# Reading a nanobody interface with FlbD

The target is a bacterial flagellar FlbD family protein.

Target sequence: MIKVTRLNGEGFYVNSDLIEFIEETPDTVLSLTTSKKIVVKEDVAEIIRRIIDFRRLIAQGPRREGGESGQEAEAGDLADH

Starting nanobody, numbered sequentially rather than by an antibody scheme: QVQLQESGGGLVQAGGSLRLSCAASGRILYILDMGWFRQAPGKEREFVATINGLDDATYYTDSVKGRFTISRDNAKNTVYLQMNSLKPDDTAVYYCAAELIERRGRRVYLFVNYWGQGTQVTVSS

Folding the sequences together gives this model.
Amino acid sequence: MIKVTRLNGEGFYVNSDLIEFIEETPDTVLSLTTSKKIVVKEDVAEIIRRIIDFRRLIAQGPRREGGESGQEAEAGDLADH
Amino acid sequence: QVQLQESGGGLVQAGGSLRLSCAASGRILYILDMGWFRQAPGKEREFVATINGLDDATYYTDSVKGRFTISRDNAKNTVYLQMNSLKPDDTAVYYCAAELIERRGRRVYLFVNYWGQGTQVTVSS
Repeated sequence: MIKVTRLNGEGFYVNSDLIEFIEETPDTVLSLTTSKKIVVKEDVAEIIRRIIDFRRLIAQGPRREGGESGQEAEAGDLADH
Repeated sequence: QVQLQESGGGLVQAGGSLRLSCAASGRILYILDMGWFRQAPGKEREFVATINGLDDATYYTDSVKGRFTISRDNAKNTVYLQMNSLKPDDTAVYYCAAELIERRGRRVYLFVNYWGQGTQVTVSS
């Protein structure tokens, strides 16, 4: 989940796994796999950064608690994308 | 669109080594994951190895652990598979795969999956 802001200032969370693509027109429009479109205040670069940061947090958190991740990481959920 | 280009396959004797390369080209904003799968004749495609694009965490299927090493070069959007101590059972077409974020004109597509065309690895006894 990443936090985004509607044009009216209302903050909400979106499941970034449901975002198919993002358009720049001149507003930032999140196009979801459900065909929903959400206009947000953040620019495309910021949305991508939040998505990457969230993915990095998920990928590293479980591995750090169970030991160091590295070239010997086990196959499965900890190597998911 | 993005393209994955494999290289480094060929014929090698058992106990030998090969290094596979996979270069990704196109308007790539981030590579989330890259890896290798293989398919032997008459078998389903099976996972071999992956490397996470954010933290370099690696994972290998059991049959290749200790023999194969996956690595990447972020500056070149390229992943490598060093295959040592090759066995006849390693004979397969090896496919590169990636999950990435790409720009297509005014749109940025998330979590797009790509496959290469495959490169043949043949290990003779």

All structures and binding effects described here are predicted by computation, and none has been measured.

## CDR1 and the contacts around target R55

The first candidate makes D33→S in CDR1, and its predicted effect is neutral. Neither aspartate nor serine holds a steady contact with the target, so although the binding pose shifts, removing the charge sacrifices no evident interaction. The starting nanobody remains the reference, the design on which each candidate is built and against which it is judged.

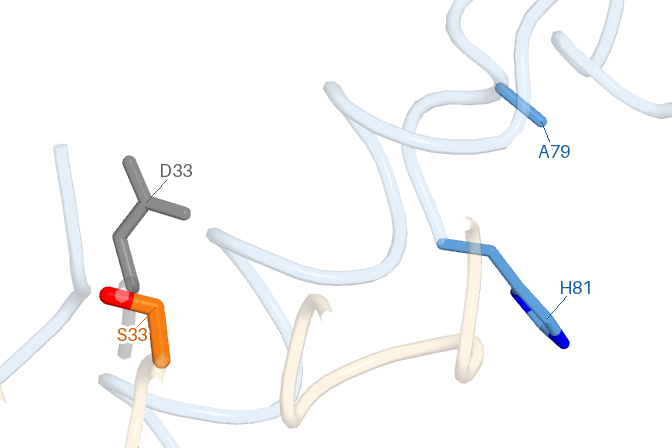
D33→S near target A79 and H81, with the old side chain in gray, the new one in orange and target residues in blue. Dashes in these pictures mark polar contacts in a single prediction; the text follows the consensus of the predictions, so the two can differ.

With D55→N + F111→D, the predicted effect is positive. In CDR2, binder D55 gives up a salt bridge to target R63, and the asparagine only grazes target A59. In CDR3, the F111 ring that lay against target I51 and R55 becomes a carboxylate that pairs with R55. The pose shifts, and binder Y30 gains a hydrogen bond to target R56. An acid may suit target R55 better than a ring does, though neither edit is tested alone. Both enter the reference.

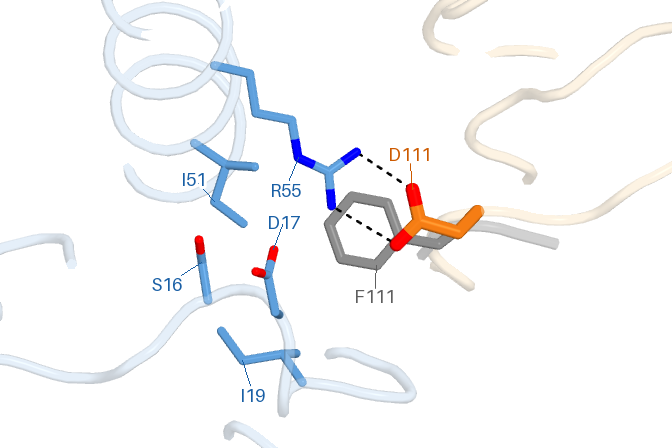
F111→D with target S16, D17, I19, I51 and R55.

Y30→F + D33→E, both in CDR1, has a positive predicted effect. Without its hydroxyl, binder residue 30 trades the hydrogen bond to target R56 for packing against it, while staying on target I52. Glutamate, one methylene longer than aspartate, reaches target L78. Meanwhile, target I52 gains contact with binder I101 and loses it with binder L54. Improved packing at either edited site could account for the gain, and both edits are carried forward.

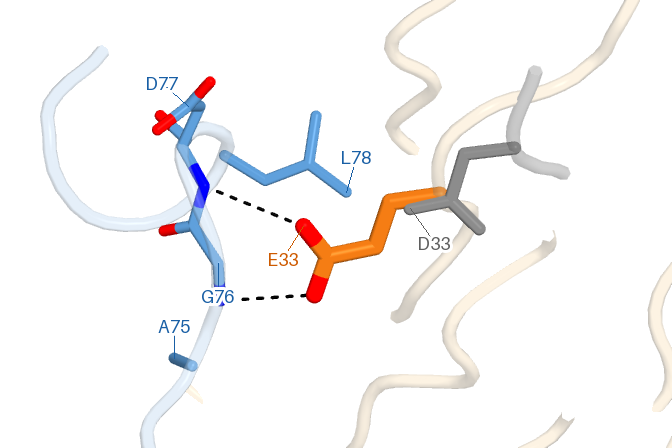
D33→E beside target A75, G76, D77 and L78.

## The target strand and neighboring helices

For L32→D + R106→S, the predicted effect is negative. In CDR1, a glancing leucine contact with target R55 becomes a salt bridge. In CDR3, serine keeps the backbone-to-backbone hydrogen bond with target E24 but lacks the arginine's additional bond to that backbone. Binder L110 gains packing on target I51, while binder L54 loses its backbone hydrogen bond to target R56. A new salt bridge evidently does not guarantee a better design, and neither edit is kept.

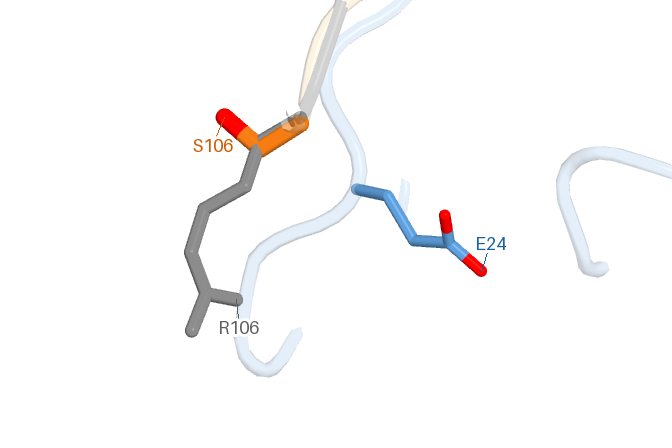
R106→S next to target E24.

The candidate F30→Y + R106→S comes out negative in predicted effect and is set aside. Tyrosine recovers its hydrogen bond to target R56, and serine again holds target E24 through the backbone alone. Binder L54 replaces I101 on target I52, and binder V108 loses contact with target I48. Sharing R106→S with the previous candidate makes that edit a reasonable suspect, but its partner could contribute in each case.

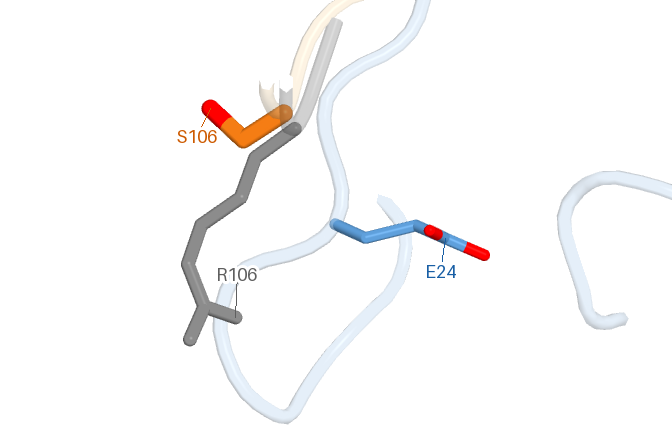
Target E24 and the binder edit R106→S.

V108→W, in CDR3, produces a large negative predicted effect. Valine lies against target V44 and I48 while its backbone bonds to that of target I22. Tryptophan keeps these contacts and adds target E23, but its neighbors suffer: binder I101 leaves target I48, and target E24 loses both its salt bridge to binder R103 and its backbone bond to binder R106. The bulky indole probably fits only by displacing the surrounding loop. Valine stays.

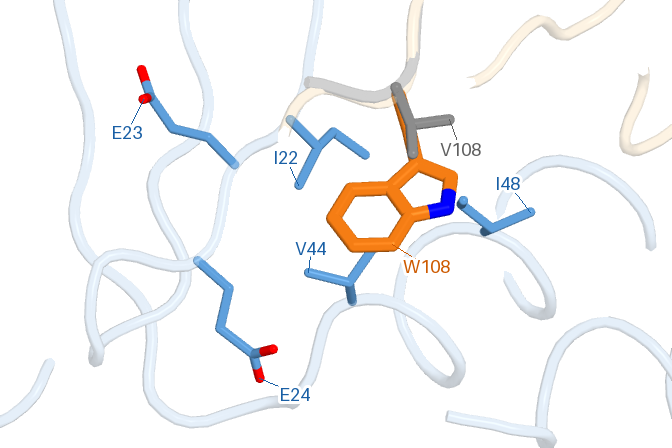
V108→W among target I22, E23, E24, V44 and I48, with the old binder overlaid on the new pose.

In CDR2, the predicted effect of L54→Y is negative. Leucine rests against target R55 and R56 and makes a backbone hydrogen bond to R56. Tyrosine preserves all of this and adds a hydrogen bond to target R55, so the contacts do not explain the decline. The reference keeps leucine.

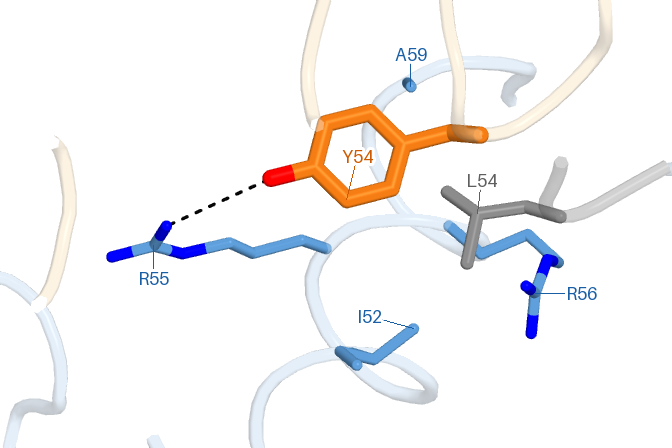
L54→Y beside target I52, R55, R56 and A59.

Combining A97→P + Y109→R in CDR3 gives a negative predicted effect. Proline loses the alanine's contact with target L78, and arginine only skims target E20 and F21, where tyrosine lay against the F21 ring. Binder L110 gains target I51, but binder I101 and V108 lose target I52 and I48, respectively. Lost aromatic packing and proline's restricted backbone are both plausible causes. Neither edit is retained.

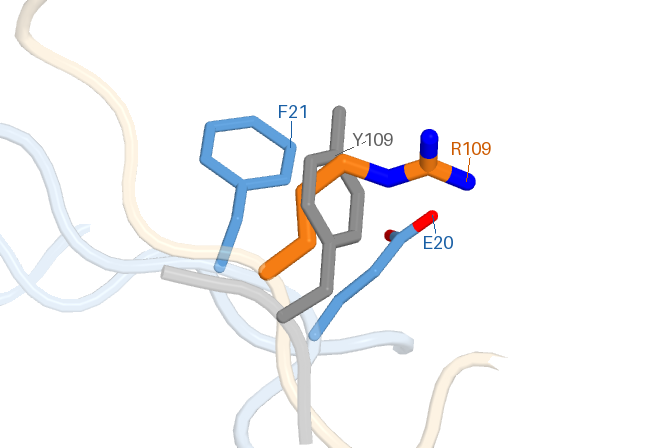
Y109→R with target E20 and F21.

V108→W + N113→T is strongly negative in its predicted effect, leaving the reference unchanged. At binder position 113, late in CDR3, either residue merely brushes target L78. Tryptophan retains the valine's contacts, yet binder I101 again loses target I48 and binder R103 its bridge to target E24. The backbone bond from binder L54 to target R56 also goes. Since V108→W alone does similar damage, it is the likely cause.

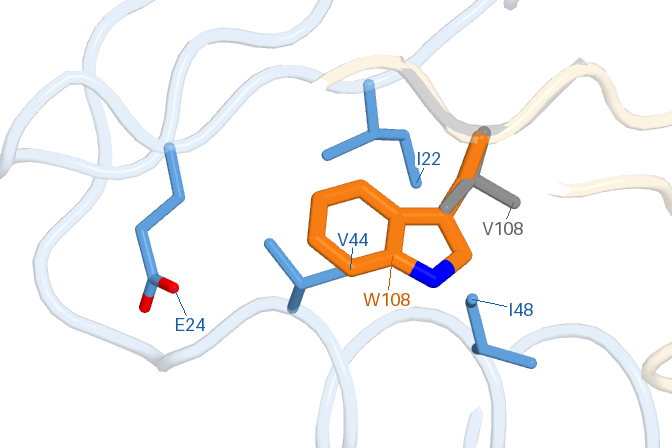
V108→W with target I22, E24, V44 and I48.

## The target's C-terminal loop, helix and strand

The next candidate carries E99→K in CDR3, and the predicted effect is positive. Binder E99 paired with target R55 in the starting design, but in the reference it sits near target D77, another negative charge. Lysine makes only light contact with target D77 and L78, so the benefit probably comes from relieving repulsion. The charge that suits a position can change as the interface around it changes. K99 joins the reference.

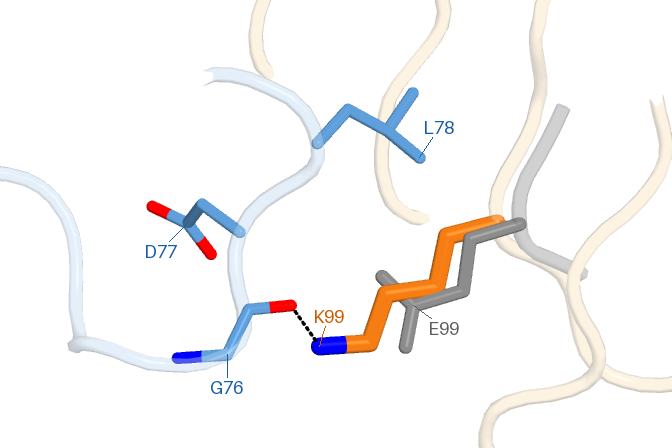
E99→K near target G76, D77 and L78.

E33→L + R107→S has an essentially neutral predicted effect. Leucine loses the glutamate's hydrogen bond to the target L78 backbone but packs against target E74 and L78. In CDR3, serine gives up the arginine's salt bridge to target E23 and its close fit against target F21 and E23. Elsewhere, binder F37 takes over target A79 from binder F47, while binder F47 and T50 meet target A75. Gains along the target's tail may offset losses at its strand. The reference stands.

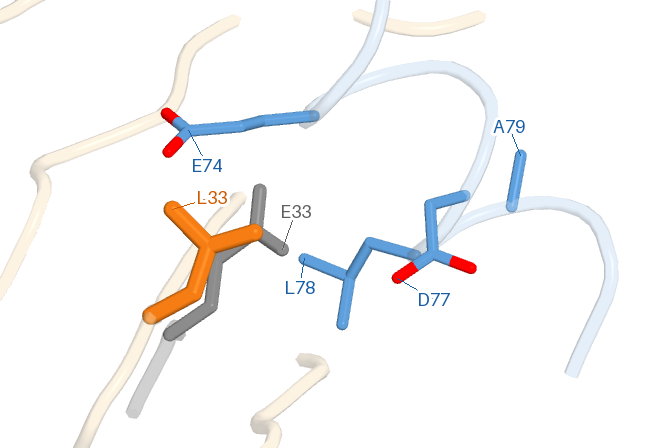
E33→L among target E74, D77, L78 and A79.

For L54→D, the predicted effect is negative and large. Aspartate forms a salt bridge with target R56 and touches target I52, but the leucine's packing on target R55 and R56 disappears, along with its backbone hydrogen bond. Binder I101 and V108 also lose target I52 and I48, despite new contacts at the tail. Taken with L54→Y, this suggests that a medium-sized aliphatic residue fits best here: arginines offer hydrocarbon stems as well as charged tips. Leucine is retained.

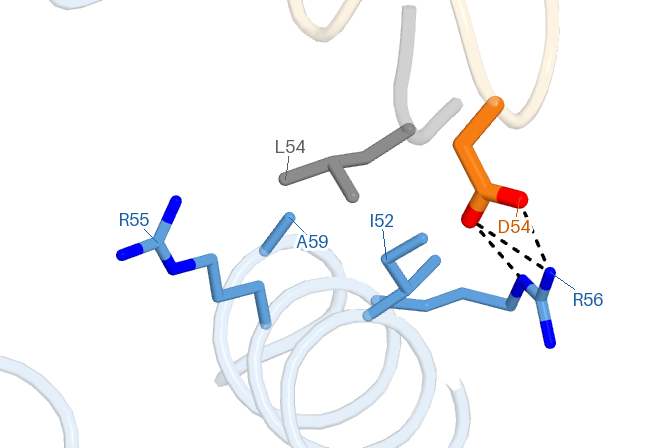
L54→D with target I52, R55, R56 and A59.

R107→W + Y109→V has a strongly negative predicted effect and is dropped. In the reference, both binder residues lie against target F21, and R107 also pairs with target E23. The edited nanobody cannot be placed on the target with confidence, so its contacts cannot be interpreted. Changing both neighbors of binder V108 may upset the pairing with the target strand, but that remains conjecture.

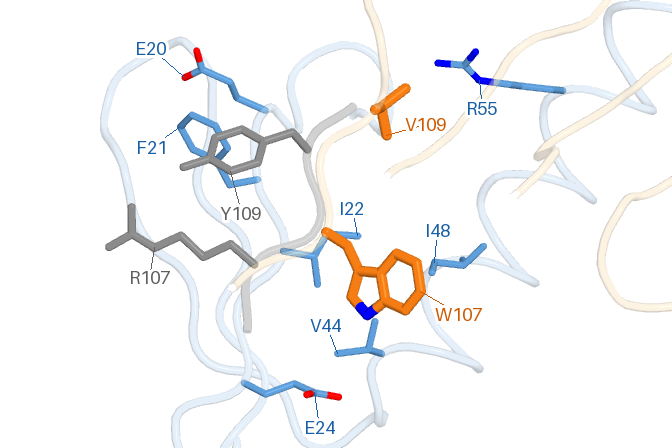
R107→W + Y109→V, shown with target E20, F21, I22, E24, V44, I48 and R55.

At the end of CDR1, G35→R makes little predicted difference. Glycine lies just within reach of target L78, whereas arginine finds no lasting partner. Binder F37 and A97 both lose their packing on target L78, which hints that these particular tail contacts contribute little. The edit is not adopted.

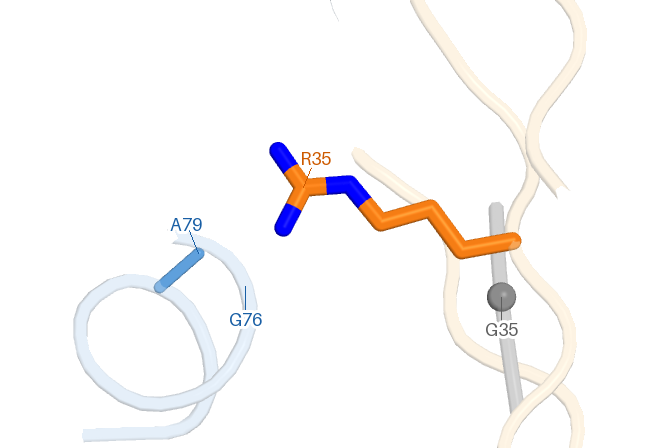
G35→R near target G76 and A79.

A negative predicted effect follows from F30→E + R106→H. Glutamate still touches target I52 but loses the ring's contact with target R56. Histidine sits loosely by target I22, E23 and E24, without the backbone hydrogen bond that arginine made to E24. Binder F37 gains target A79, apparently too little to compensate. Either the helix or the strand loss could be responsible, and the reference keeps F30 and R106.

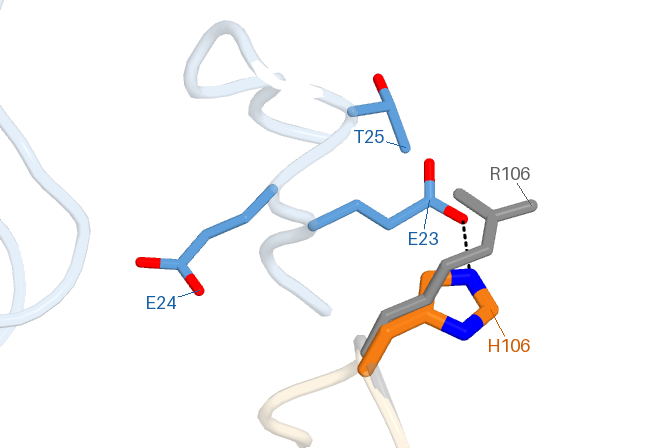
R106→H beside target E23, E24 and T25.

When the edits are E33→S + N55→G, the predicted effect is negative. Serine still contacts target L78 but no longer bonds to its backbone, and nearby framework contacts rearrange. Glycine loses the asparagine's faint contact with target A59, while the adjacent binder L54 loses its backbone hydrogen bond to target R56. A more flexible CDR2 could be the cause, as could the shorter reach of serine. Neither edit goes forward.

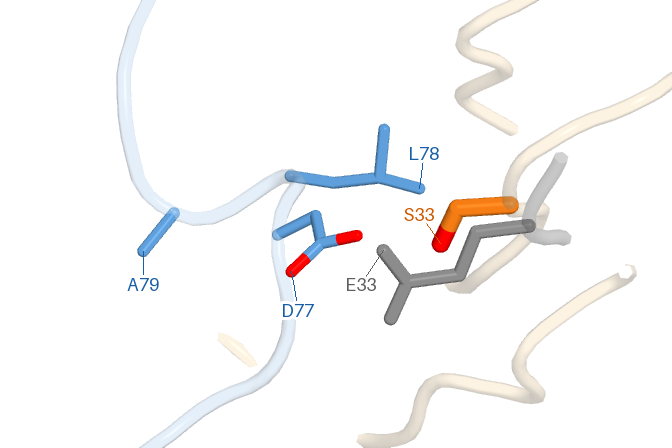
E33→S with target D77, L78 and A79.

## Around target L78 and R55

N113→I is neutral in predicted effect. Where asparagine only grazes target L78, isoleucine settles against both L78 and target H81. The added nonpolar contact brings no clear benefit, perhaps because the very end of the target chain is mobile. The reference retains N113.

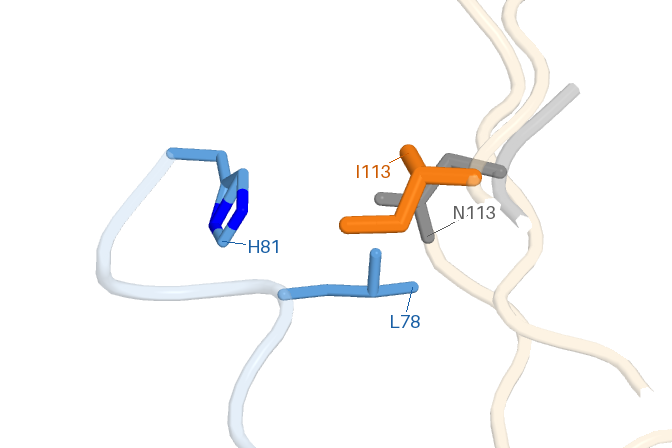
N113→I beside target L78 and H81.

The predicted effect of L32→E + K99→E is negative. Binder E32 forms a salt bridge to target R55, which leucine scarcely reached, while binder E99 has no steady contact in place of the lysine's light touch on target D77 and L78. Undoing the favorable E99→K plausibly contributes. An acid at binder position 32 also appears in an earlier negative candidate, although never on its own. Both edits are discarded.

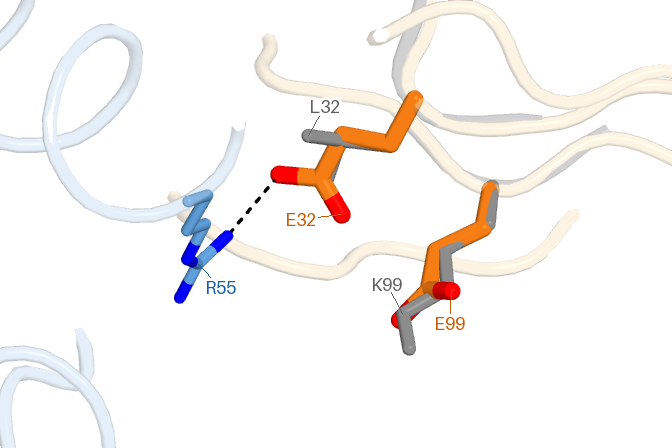
L32→E + K99→E around target R55, with the old binder overlaid on the new pose.

With N113→F, the predicted effect is about neutral. The ring lies against target D77, L78 and H81, a broader contact than the asparagine's brush with L78. Binder Y59 gains target E74, but binder K99 now approaches the like charge of target R55. These changes may cancel, or, as isoleucine also suggests, packing here may count for little. The reference is unchanged.

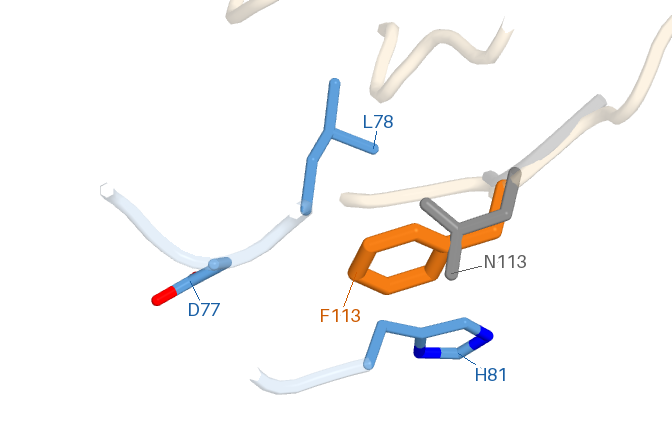
N113→F with target D77, L78 and H81.

## The interface as a whole

The best design in the series carries Y30→F + D33→E + D55→N + E99→K + F111→D. Relative to the starting nanobody, the combined predicted effect is strongly positive, and the interface is modelled with confidence.

Final sequence: QVQLQESGGGLVQAGGSLRLSCAASGRILFILEMGWFRQAPGKEREFVATINGLNDATYYTDSVKGRFTISRDNAKNTVYLQMNSLKPDDTAVYYCAAKLIERRGRRVYLDVNYWGQGTQVTVSS

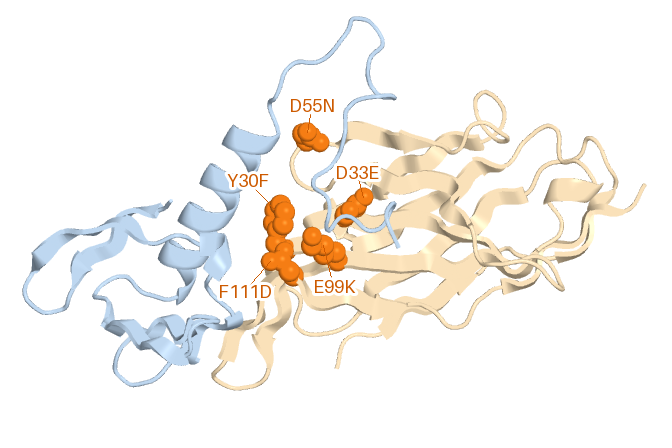
The whole final complex, with the target in pale blue, the binder in pale orange and side chains that differ from the start as orange spheres.

The predictions favor a CDR3 that pairs with the target strand, with binder R106 and V108 making backbone hydrogen bonds to target E24 and I22. Binder position 108 is best served by a compact hydrophobic side chain against target V44 and I48. Around it, binder R103 and R107 pair with target E24 and E23, aromatic Y109 meets target F21, and aliphatic I101 and L110 cover target I48 and I52, and I19 and I51, respectively. These supporting roles rest on modelled contacts and paired edits, and the R107 bridge can be lost without net cost alongside E33→L.

Along the helix bearing target I52, R55 and R56, the favored binder has leucine at 54, phenylalanine at 30 and an acid at 111, though only the leucine is tested through single edits. Near target D77, lysine is preferred to glutamate at binder position 99. Binder E33, F37, F47 and A97 meet target L78 and A79, but extra packing on this tail from binder position 113 earns little.

The predictions argue most clearly against tryptophan at binder position 108, aspartate or tyrosine at 54, and R107→W + Y109→V. Replacing binder R106 or placing an acid at 32 also deserves caution, on the evidence of paired edits. Above all, they favor preserving the existing backbone bonds and hydrophobic fit over adding a contact that disturbs them.